Q: What is the target, and where is the site?

A: It is the protein ElaA, or possibly one domain of it. The site spans helices, strands and loops. All structures and binding changes here are computed, and none is confirmed by measurement.

Q: The target sequence is: MSLDWTCKHHADLTLKELYALLQLRTEVFVVEQKCPYQEVDGLDLVGDTHHLMAWRDGQLLAYLRLLDPVRHEGQVVIGRVVSSSAARGQGLGHQLMERALQAAERLWLDTPVYLSAQAHLQAYYGRYGFVAVTEVYLEDDIPHIGMRRA

The starting minibinder, our first working design, is: SSYIEGIDLDEEDIKGMSPEELIYYLAYNATEEEREEYLEKYLDANPDEETKEELKSLLEEYLGEGIKSVFANQEDAIKQLLELVEEIANQ

Predicted starting complex, target first:
Amino acid sequence: MSLDWTCKHHADLTLKELYALLQLRTEVFVVEQKCPYQEVDGLDLVGDTHHLMAWRDGQLLAYLRLLDPVRHEGQVVIGRVVSSSAARGQGLGHQLMERALQAAERLWLDTPVYLSAQAHLQAYYGRYGFVAVTEVYLEDDIPHIGMRRA
Amino acid sequence: SSYIEGIDLDEEDIKGMSPEELIYYLAYNATEEEREEYLEKYLDANPDEETKEELKSLLEEYLGEGIKSVFANQEDAIKQLLELVEEIANQ
């Protein structure tokens, strides 16, 4: 699959890009996963937050958010990892993670990367050098574990 | 505020999951339609009866215990998965 990848500081987003990423996130996290919560959490347009996007023919197919280490205890925080149902089953998760780690290294050299993983995805993130750094905890009734890549 | 993932796993990632990991993934990260597809692929790749028995045992346990409150909002998903495991295992 040929995709157009961009990684933008929030200040460089167009209104259409911002709308698209919020639409994809809420479609998957709130509607598909049936989890009503405040998905637009106030972190998208602050600090040096970056938005990693994969496009095909004007459609956003995969996305994640990188939160800057200045605001997050010296760690880059990966979150909002999502792919469109239109593109699932094609291995975009691996491309997304590779691009995210490349972007984190480019933007914040030699900085640890953190994510709060659903606990059942530990092995997946472990392939990228993430290791558990917390106990399992519940977040909105879903087991999670904090993971860090040095 | 909750952080929920929608990462797209490939077939190799799914095939390598433990039965417990698979149930969590299908309940929280898959649509109703995707659950049947992914479960079929998983069982094709893990065809031993021990795996099918473990999946059934876990799903029955999760439906029958209050300590499985982590699935309280996903009861329909767990019921669907149990029905699918029984249906697919009998093919």

Substituted residues are the binder's; those they contact are the target's. The first trial puts asparagine in place of Ser2, valine for Ile7, phenylalanine for Leu9 and arginine for Tyr24. These touch, respectively, Tyr37 and Asp140; Val81, Gly93, Tyr124 and Tyr125; Tyr124; and His120 and Pro143. Is weaker binding predicted?

A: Yes, far weaker, with no reliable placement on the target. No single substitution can be blamed.

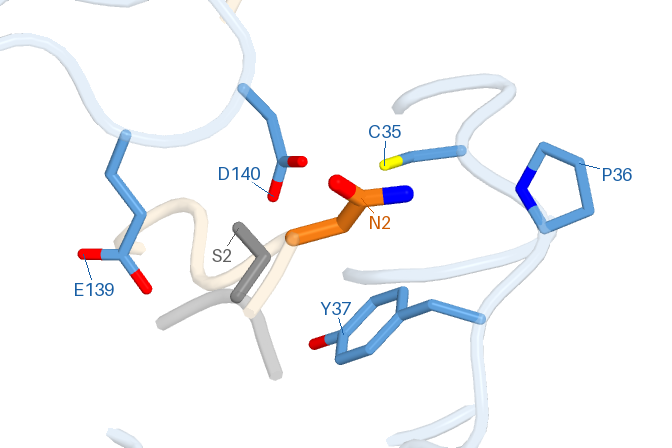
Asparagine for Ser2 near Tyr37 and Asp140, with the old side chain gray, the new orange and target residues blue. Only one of the repeated predictions is pictured each time, with dashes for its possible hydrogen bonds; a bond that most other predictions lack is treated as absent in the text.

Q: Next come histidine for Ser2, leucine for Glu5, threonine for Glu21 and serine for Tyr25. Ser2 hydrogen-bonds to Asp140, Glu5 to Gln33, Gln118 and Tyr125; the others lie against His120. Is stronger binding predicted?

A: No, it probably weakens. His2 bonds to Glu139 and Thr21 retains His120, but Leu5 and Ser25 only graze the target. Lost hydrogen bonds and packing may both contribute.

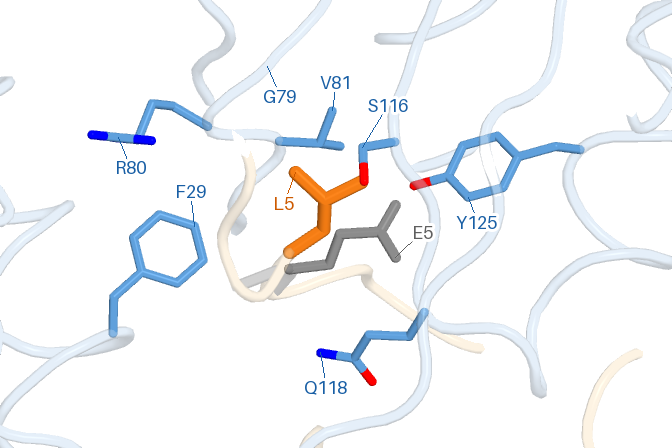
Leucine for Glu5 near Gln118 and Tyr125.

Q: Asparagine replaces Ser1, which brushes Glu139 and Asp140. Is predicted binding up, down or flat?

A: Flat. Asn1 only brushes Glu139, so this terminus seems to contribute little.

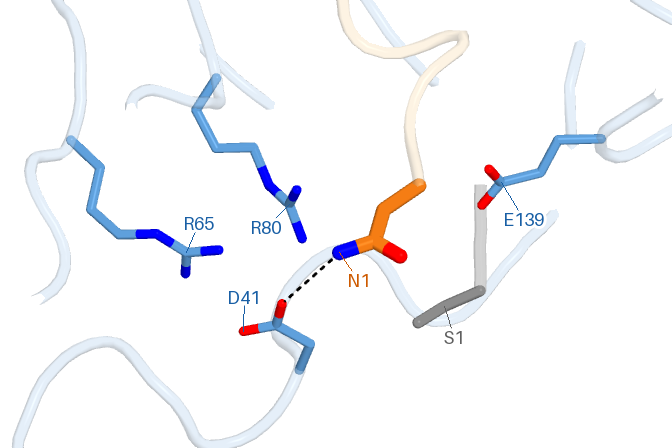
Asparagine for Ser1 near Glu139, the old binder overlaid on the new pose.

Q: Take phenylalanine for Asp8, histidine for Tyr24, glycine for Tyr28 and aspartate for Asn29. Asp8 touches Arg88 and Gly89, Tyr24 His120, and Tyr28 Ile142; Asn29 bonds to Gln118 and His120. Would this be expected to bind less well?

A: Yes, much less well in the prediction, with no dependable pose. Removing both polar anchors and aromatic surface may be responsible.

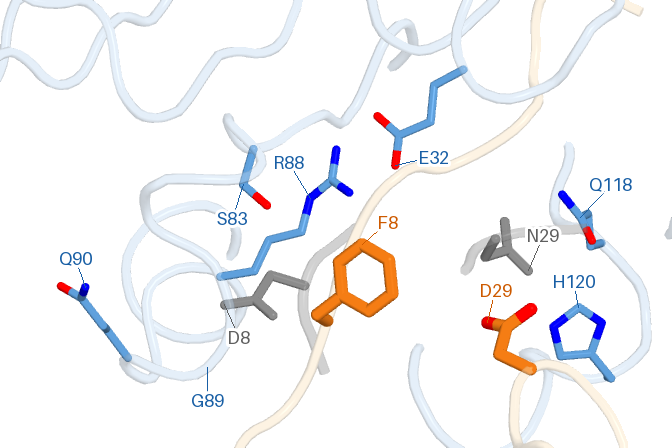
Phenylalanine for Asp8 and aspartate for Asn29, with Arg88, Gln118 and His120.

Q: Is glutamine in place of Glu5, which bonds to Gln33, Gln118 and Tyr125, expected to strengthen binding?

A: No, it is probably neutral. Gln5 keeps the Tyr125 bond, and the negative charge appears dispensable. Glu5 stays.

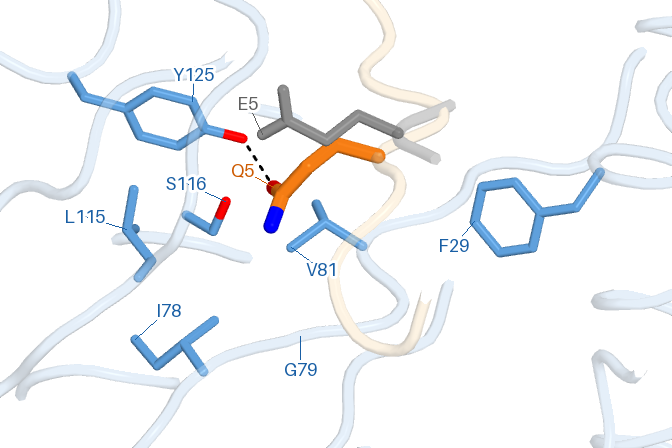
Glutamine for Glu5 near Val81 and Tyr125.

Q: Tyrosine replaces Ile7, nestled against Val81, Gly93, Tyr124 and Tyr125. Is modelled binding up, down or flat?

A: Down. Tyr7 merely grazes Val81, suggesting that this hydrophobic niche cannot accommodate a long, rigid ring.

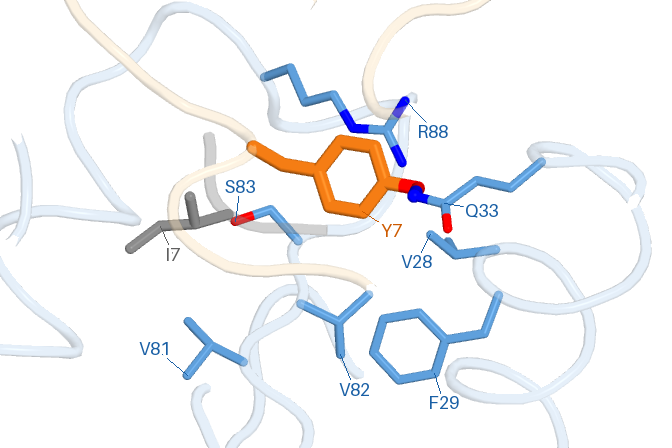
Tyrosine for Ile7 near Val81 and Arg88.

Q: Consider alanine for Ile4, proline for Glu5, valine for Ile7 and tyrosine for Leu9. Ile4 touches Phe29, Gln33 and Cys35; the others reach Tyr124 or Tyr125. Is poorer binding expected?

A: Yes, far poorer, and no trustworthy complex emerges. Smaller side chains bury less surface and proline cannot donate a backbone hydrogen bond, though their effects are inseparable here.

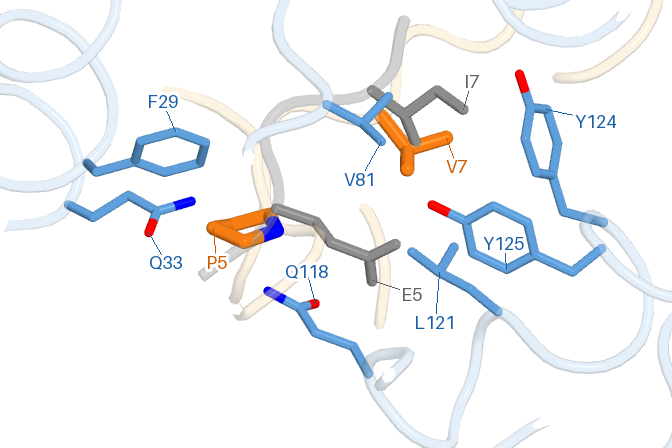
Proline for Glu5 and valine for Ile7, with Val81, Tyr124 and Tyr125.

Q: Now serine replaces Glu5, aspartate Glu21, glutamine Lys52 and methionine Leu59. Glu5 bonds to Gln33, Gln118 and Tyr125, Glu21 touches His120, and the others lack steady contacts. Is stronger binding predicted?

A: Yes, and all four enter the working design. Ser5 makes only glancing contact, while Asp21 retains His120. Binder Asp13 gains packing against target His94, and binder Tyr28 against target His120. The contacts do not reveal which substitution helps.

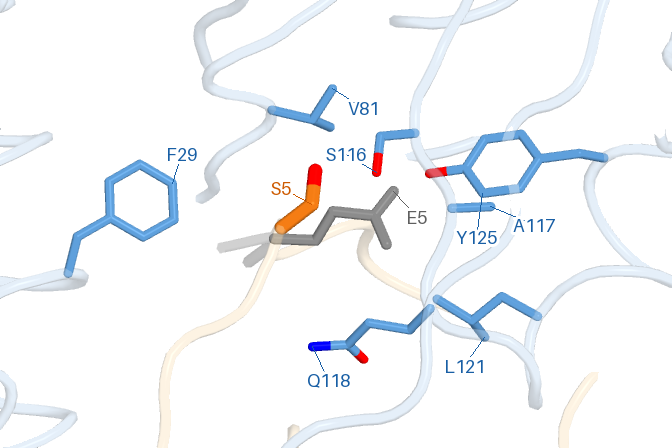
Serine for Glu5 near Phe29, Val81 and Gln118.

Q: Next are leucine for Ile4, asparagine for Asp21, aspartate for Glu34 and glutamine for Tyr38. Ile4 now contacts Gln33, Asp21 touches His120, and the others have no steady partner. Is predicted binding up, down or flat?

A: Down. Leu4 moves to Cys35 and Asn21 keeps His120. Binder Asp8 loses hydrogen bonds to the target backbone from Gly91 to Gly93, a plausible cost.

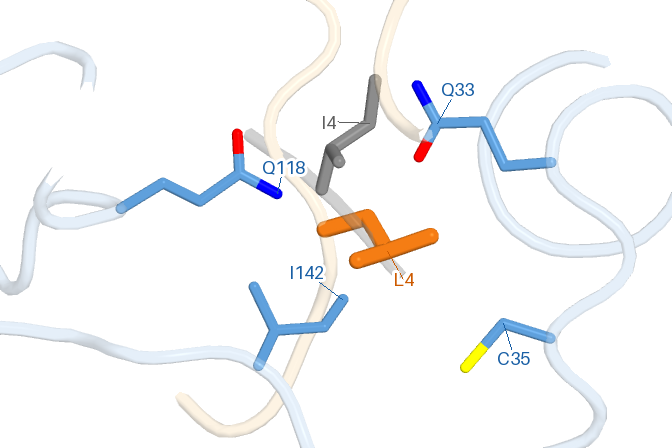
Leucine for Ile4 near Gln33 and Cys35.

Q: Leucine replaces Gly6, now only skimming Val81, Val82 and Ser83. Would this be expected to bind less well?

A: No, it is predicted to bind better, and Leu6 joins the working design. Its backbone pairs with Val81, while binder Ser5 gains bonds to the backbone of target Arg80 and Val81. Being less flexible than glycine, leucine may steady this extended stretch.

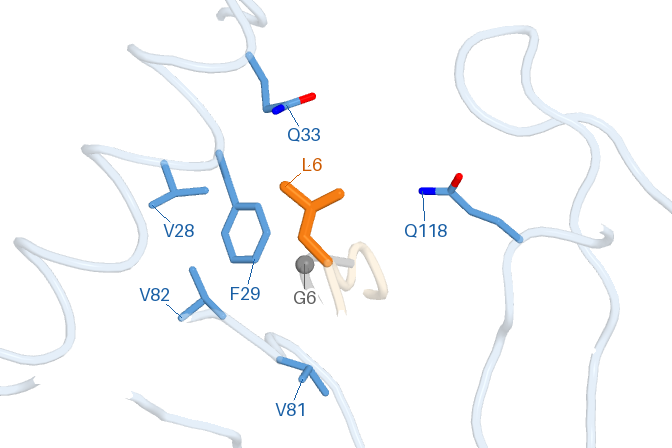
Leucine for Gly6 near Phe29 and Val81.

Q: Take phenylalanine for Tyr3, asparagine for Asp8 and Asp21, and arginine for Tyr24. Tyr3 touches Val77, Asp8 bonds to Gly89, Leu92 and Gly93, and the others touch His120. Is stronger binding predicted?

A: No, it probably weakens. Phe3 moves to Tyr37, the His120 contacts persist, and Asn8 trades those backbone bonds for one to Ser83. A carboxylate may suit that loop's backbone NH groups better, though this substitution is not isolated.

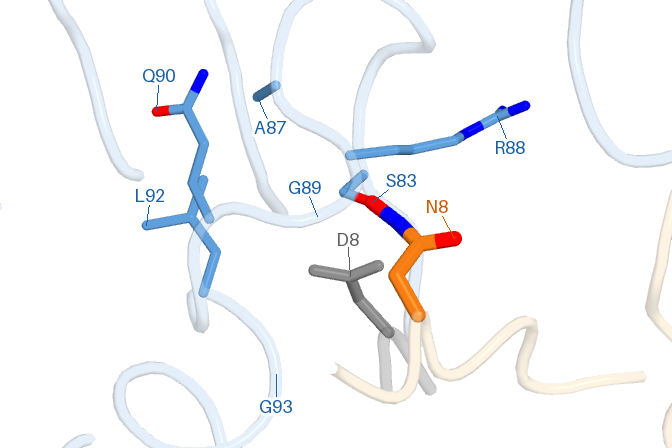
Asparagine for Asp8 near Ser83, Gly89 and Gly93.

Q: Glycine replaces Ser2, tryptophan Tyr3, phenylalanine Tyr25 and serine Asn29. Ser2 bonds to Arg80, Tyr3 touches Val77, Tyr25 touches His120, and Asn29 bonds to Gln118 and His120. Is computed binding up, down or flat?

A: Sharply down, without a credible pose. Serine may be too short for Asn29's bonds, but the cause is unresolved.

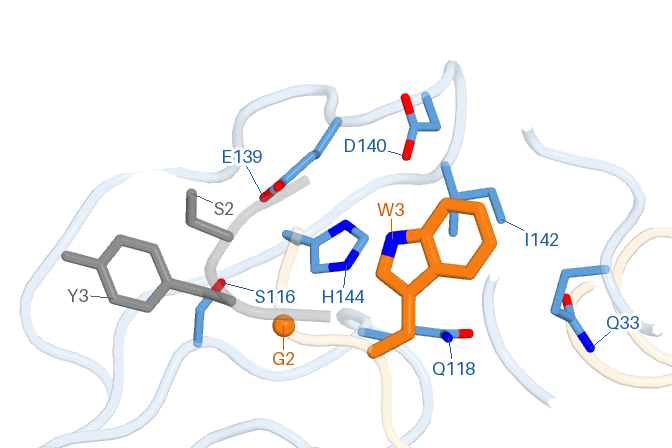
Tryptophan for Tyr3 and glycine for Ser2, overlaid on the earlier pose, with Gln118 and Asp140.

Q: Would phenylalanine in place of Leu6, whose backbone pairs with Val81, be expected to bind less well?

A: Yes, by prediction. Phe6 keeps that pairing and adds Val28, Phe29 and Arg88, but binder Ser5 loses its bonds to target Arg80 and Val81, and binder Ile7 loses target Met97. The ring seems to disturb its neighbors.

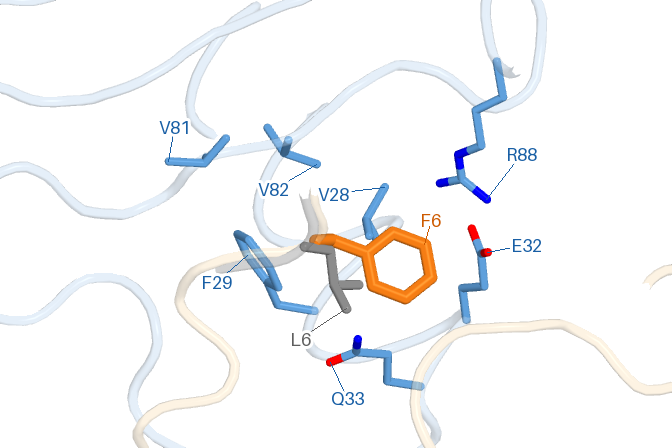
Phenylalanine for Leu6 near Val28, Phe29 and Arg88.

Q: Is threonine in place of Ser1, still brushing Glu139 and Asp140, predicted to strengthen binding?

A: No, it is probably neutral. Thr1 has no steady partner, again suggesting an unimportant position. Ser1 stays.

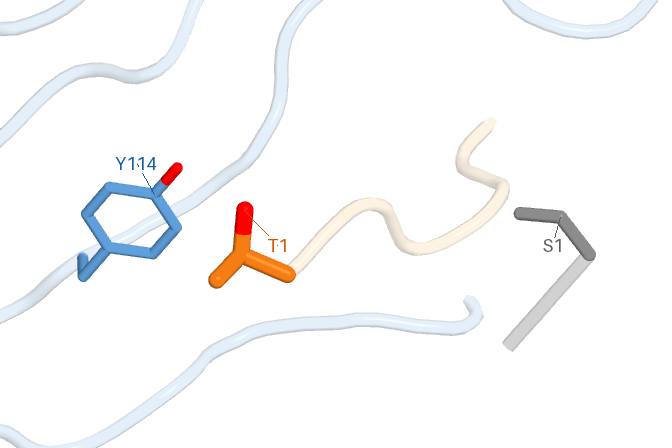
Threonine for Ser1 with target Tyr114, the old binder overlaid on the new pose.

Q: Consider tyrosine for Leu6, asparagine for Asp13 and Asp21, and glutamate for Tyr28. Leu6 pairs with Val81, Asp13 salt-bridges to Arg127, Asp21 touches His120, and Tyr28 covers His120, Ile142 and Pro143. Is predicted binding up, down or flat?

A: Far down, with no convincing placement. Losing a salt bridge and putting charge against a hydrophobic patch could both hurt.

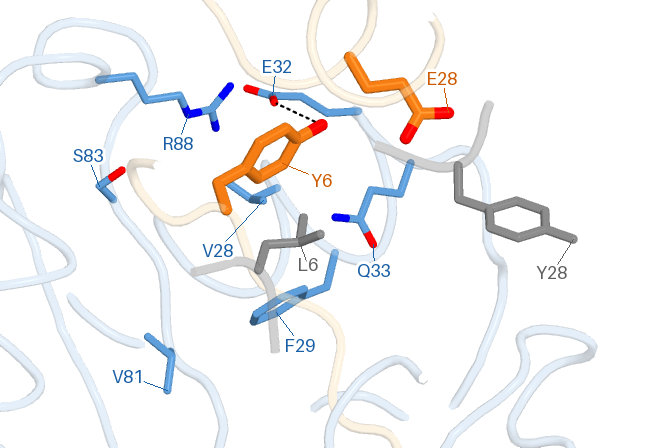
Tyrosine for Leu6 and glutamate for Tyr28, with target Phe29, Val81 and Arg88.

Q: Methionine replaces Tyr3, valine Leu9, threonine Asp10 and glutamate Asp13. These touch Val77; Tyr124; Gly91; and His94, Tyr124 and Arg127, respectively. Is weaker binding expected?

A: Yes, far weaker. Met3 meets Phe29, Thr10 grazes His94, and Val9 and Glu13 keep their main partners. However, the binder shifts and its Ser5 loses target Arg80 and Val81, so preserving the salt bridge seems insufficient.

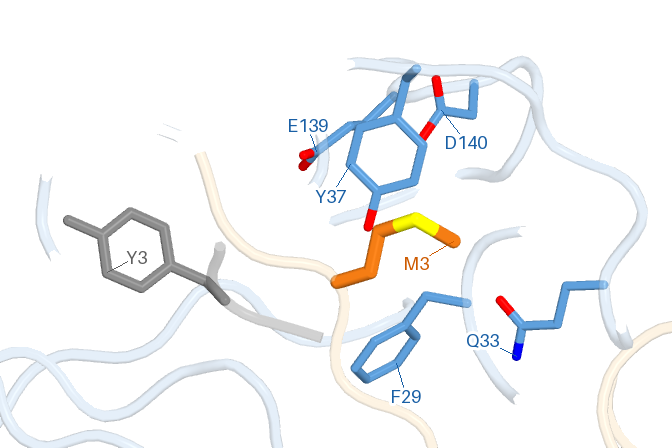
Methionine for Tyr3 near Phe29 and Tyr37, the old binder overlaid on the new pose.

Q: Ile4 now rests against Phe29 and pairs its backbone with Arg80. Is leucine in its place expected to strengthen binding?

A: No, it probably weakens it. Leu4 retains Phe29 but lacks the pairing. Isoleucine, branched near the backbone, may better support an extended chain.

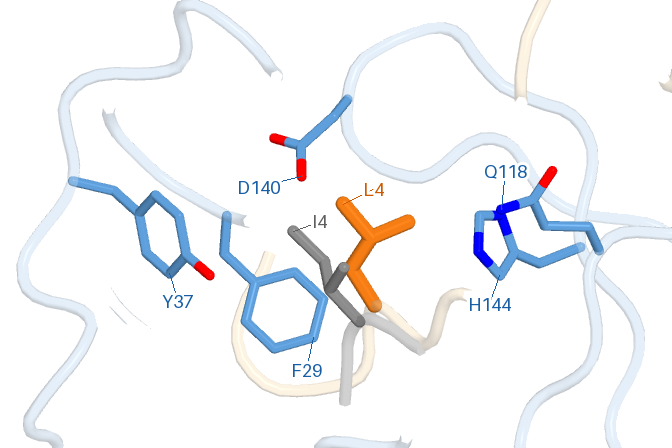
Leucine for Ile4 near Phe29 and Tyr37.

Q: Leucine replaces Ser5 and Asp21, asparagine Tyr25, and histidine Tyr28. Ser5 bonds to Arg80 and Val81; the rest surround His120. Is modelled binding up, down or flat?

A: Steeply down, with no reliable pose. Losing the serine hydroxyl while remodelling the His120 contacts may weaken both regions.

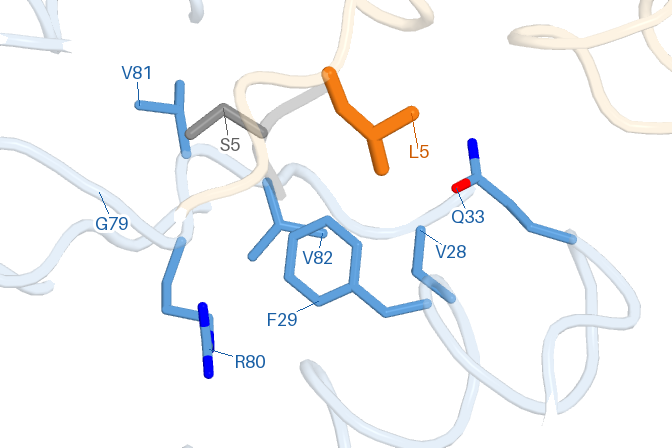
Leucine for Ser5 near Arg80 and Val81.

Q: Which design is best overall?

A: The one carrying Ser5, Leu6, Asp21, Gln52 and Met59. It is predicted to bind far better than the start, with a confidently modelled interface: SSYISLIDLDEEDIKGMSPEDLIYYLAYNATEEEREEYLEKYLDANPDEETQEELKSLMEEYLGEGIKSVFANQEDAIKQLLELVEEIANQ

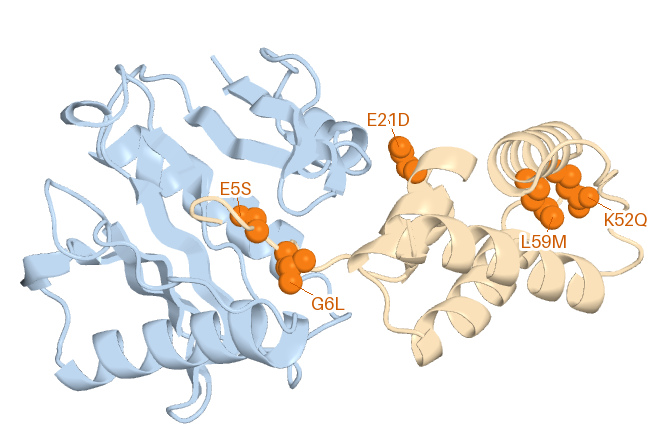
The final complex, target pale blue and binder pale orange, with side chains differing from the start as orange spheres.

Q: What does this target want from a binder?

A: The predictions favor an extended segment hydrogen-bonded along target Arg80 and Val81, with branched Ile4, small polar Ser5 and aliphatic Leu6. Binder Ile7 fills the hydrophobic niche by target Met97, Tyr124 and Tyr125. They also favor, on evidence from grouped substitutions only, acidic Asp8 at the target's Gly89 loop, Asp13 opposite target Arg127, and binder Tyr24, Tyr25, Tyr28 and hydrogen-bonding Asn29 around target His120. Binder position 1 is tolerant. The predictions disfavor aromatic rings at binder positions 6 and 7, leucine at 4, and extra packing gained at the expense of bonds to the target's backbone.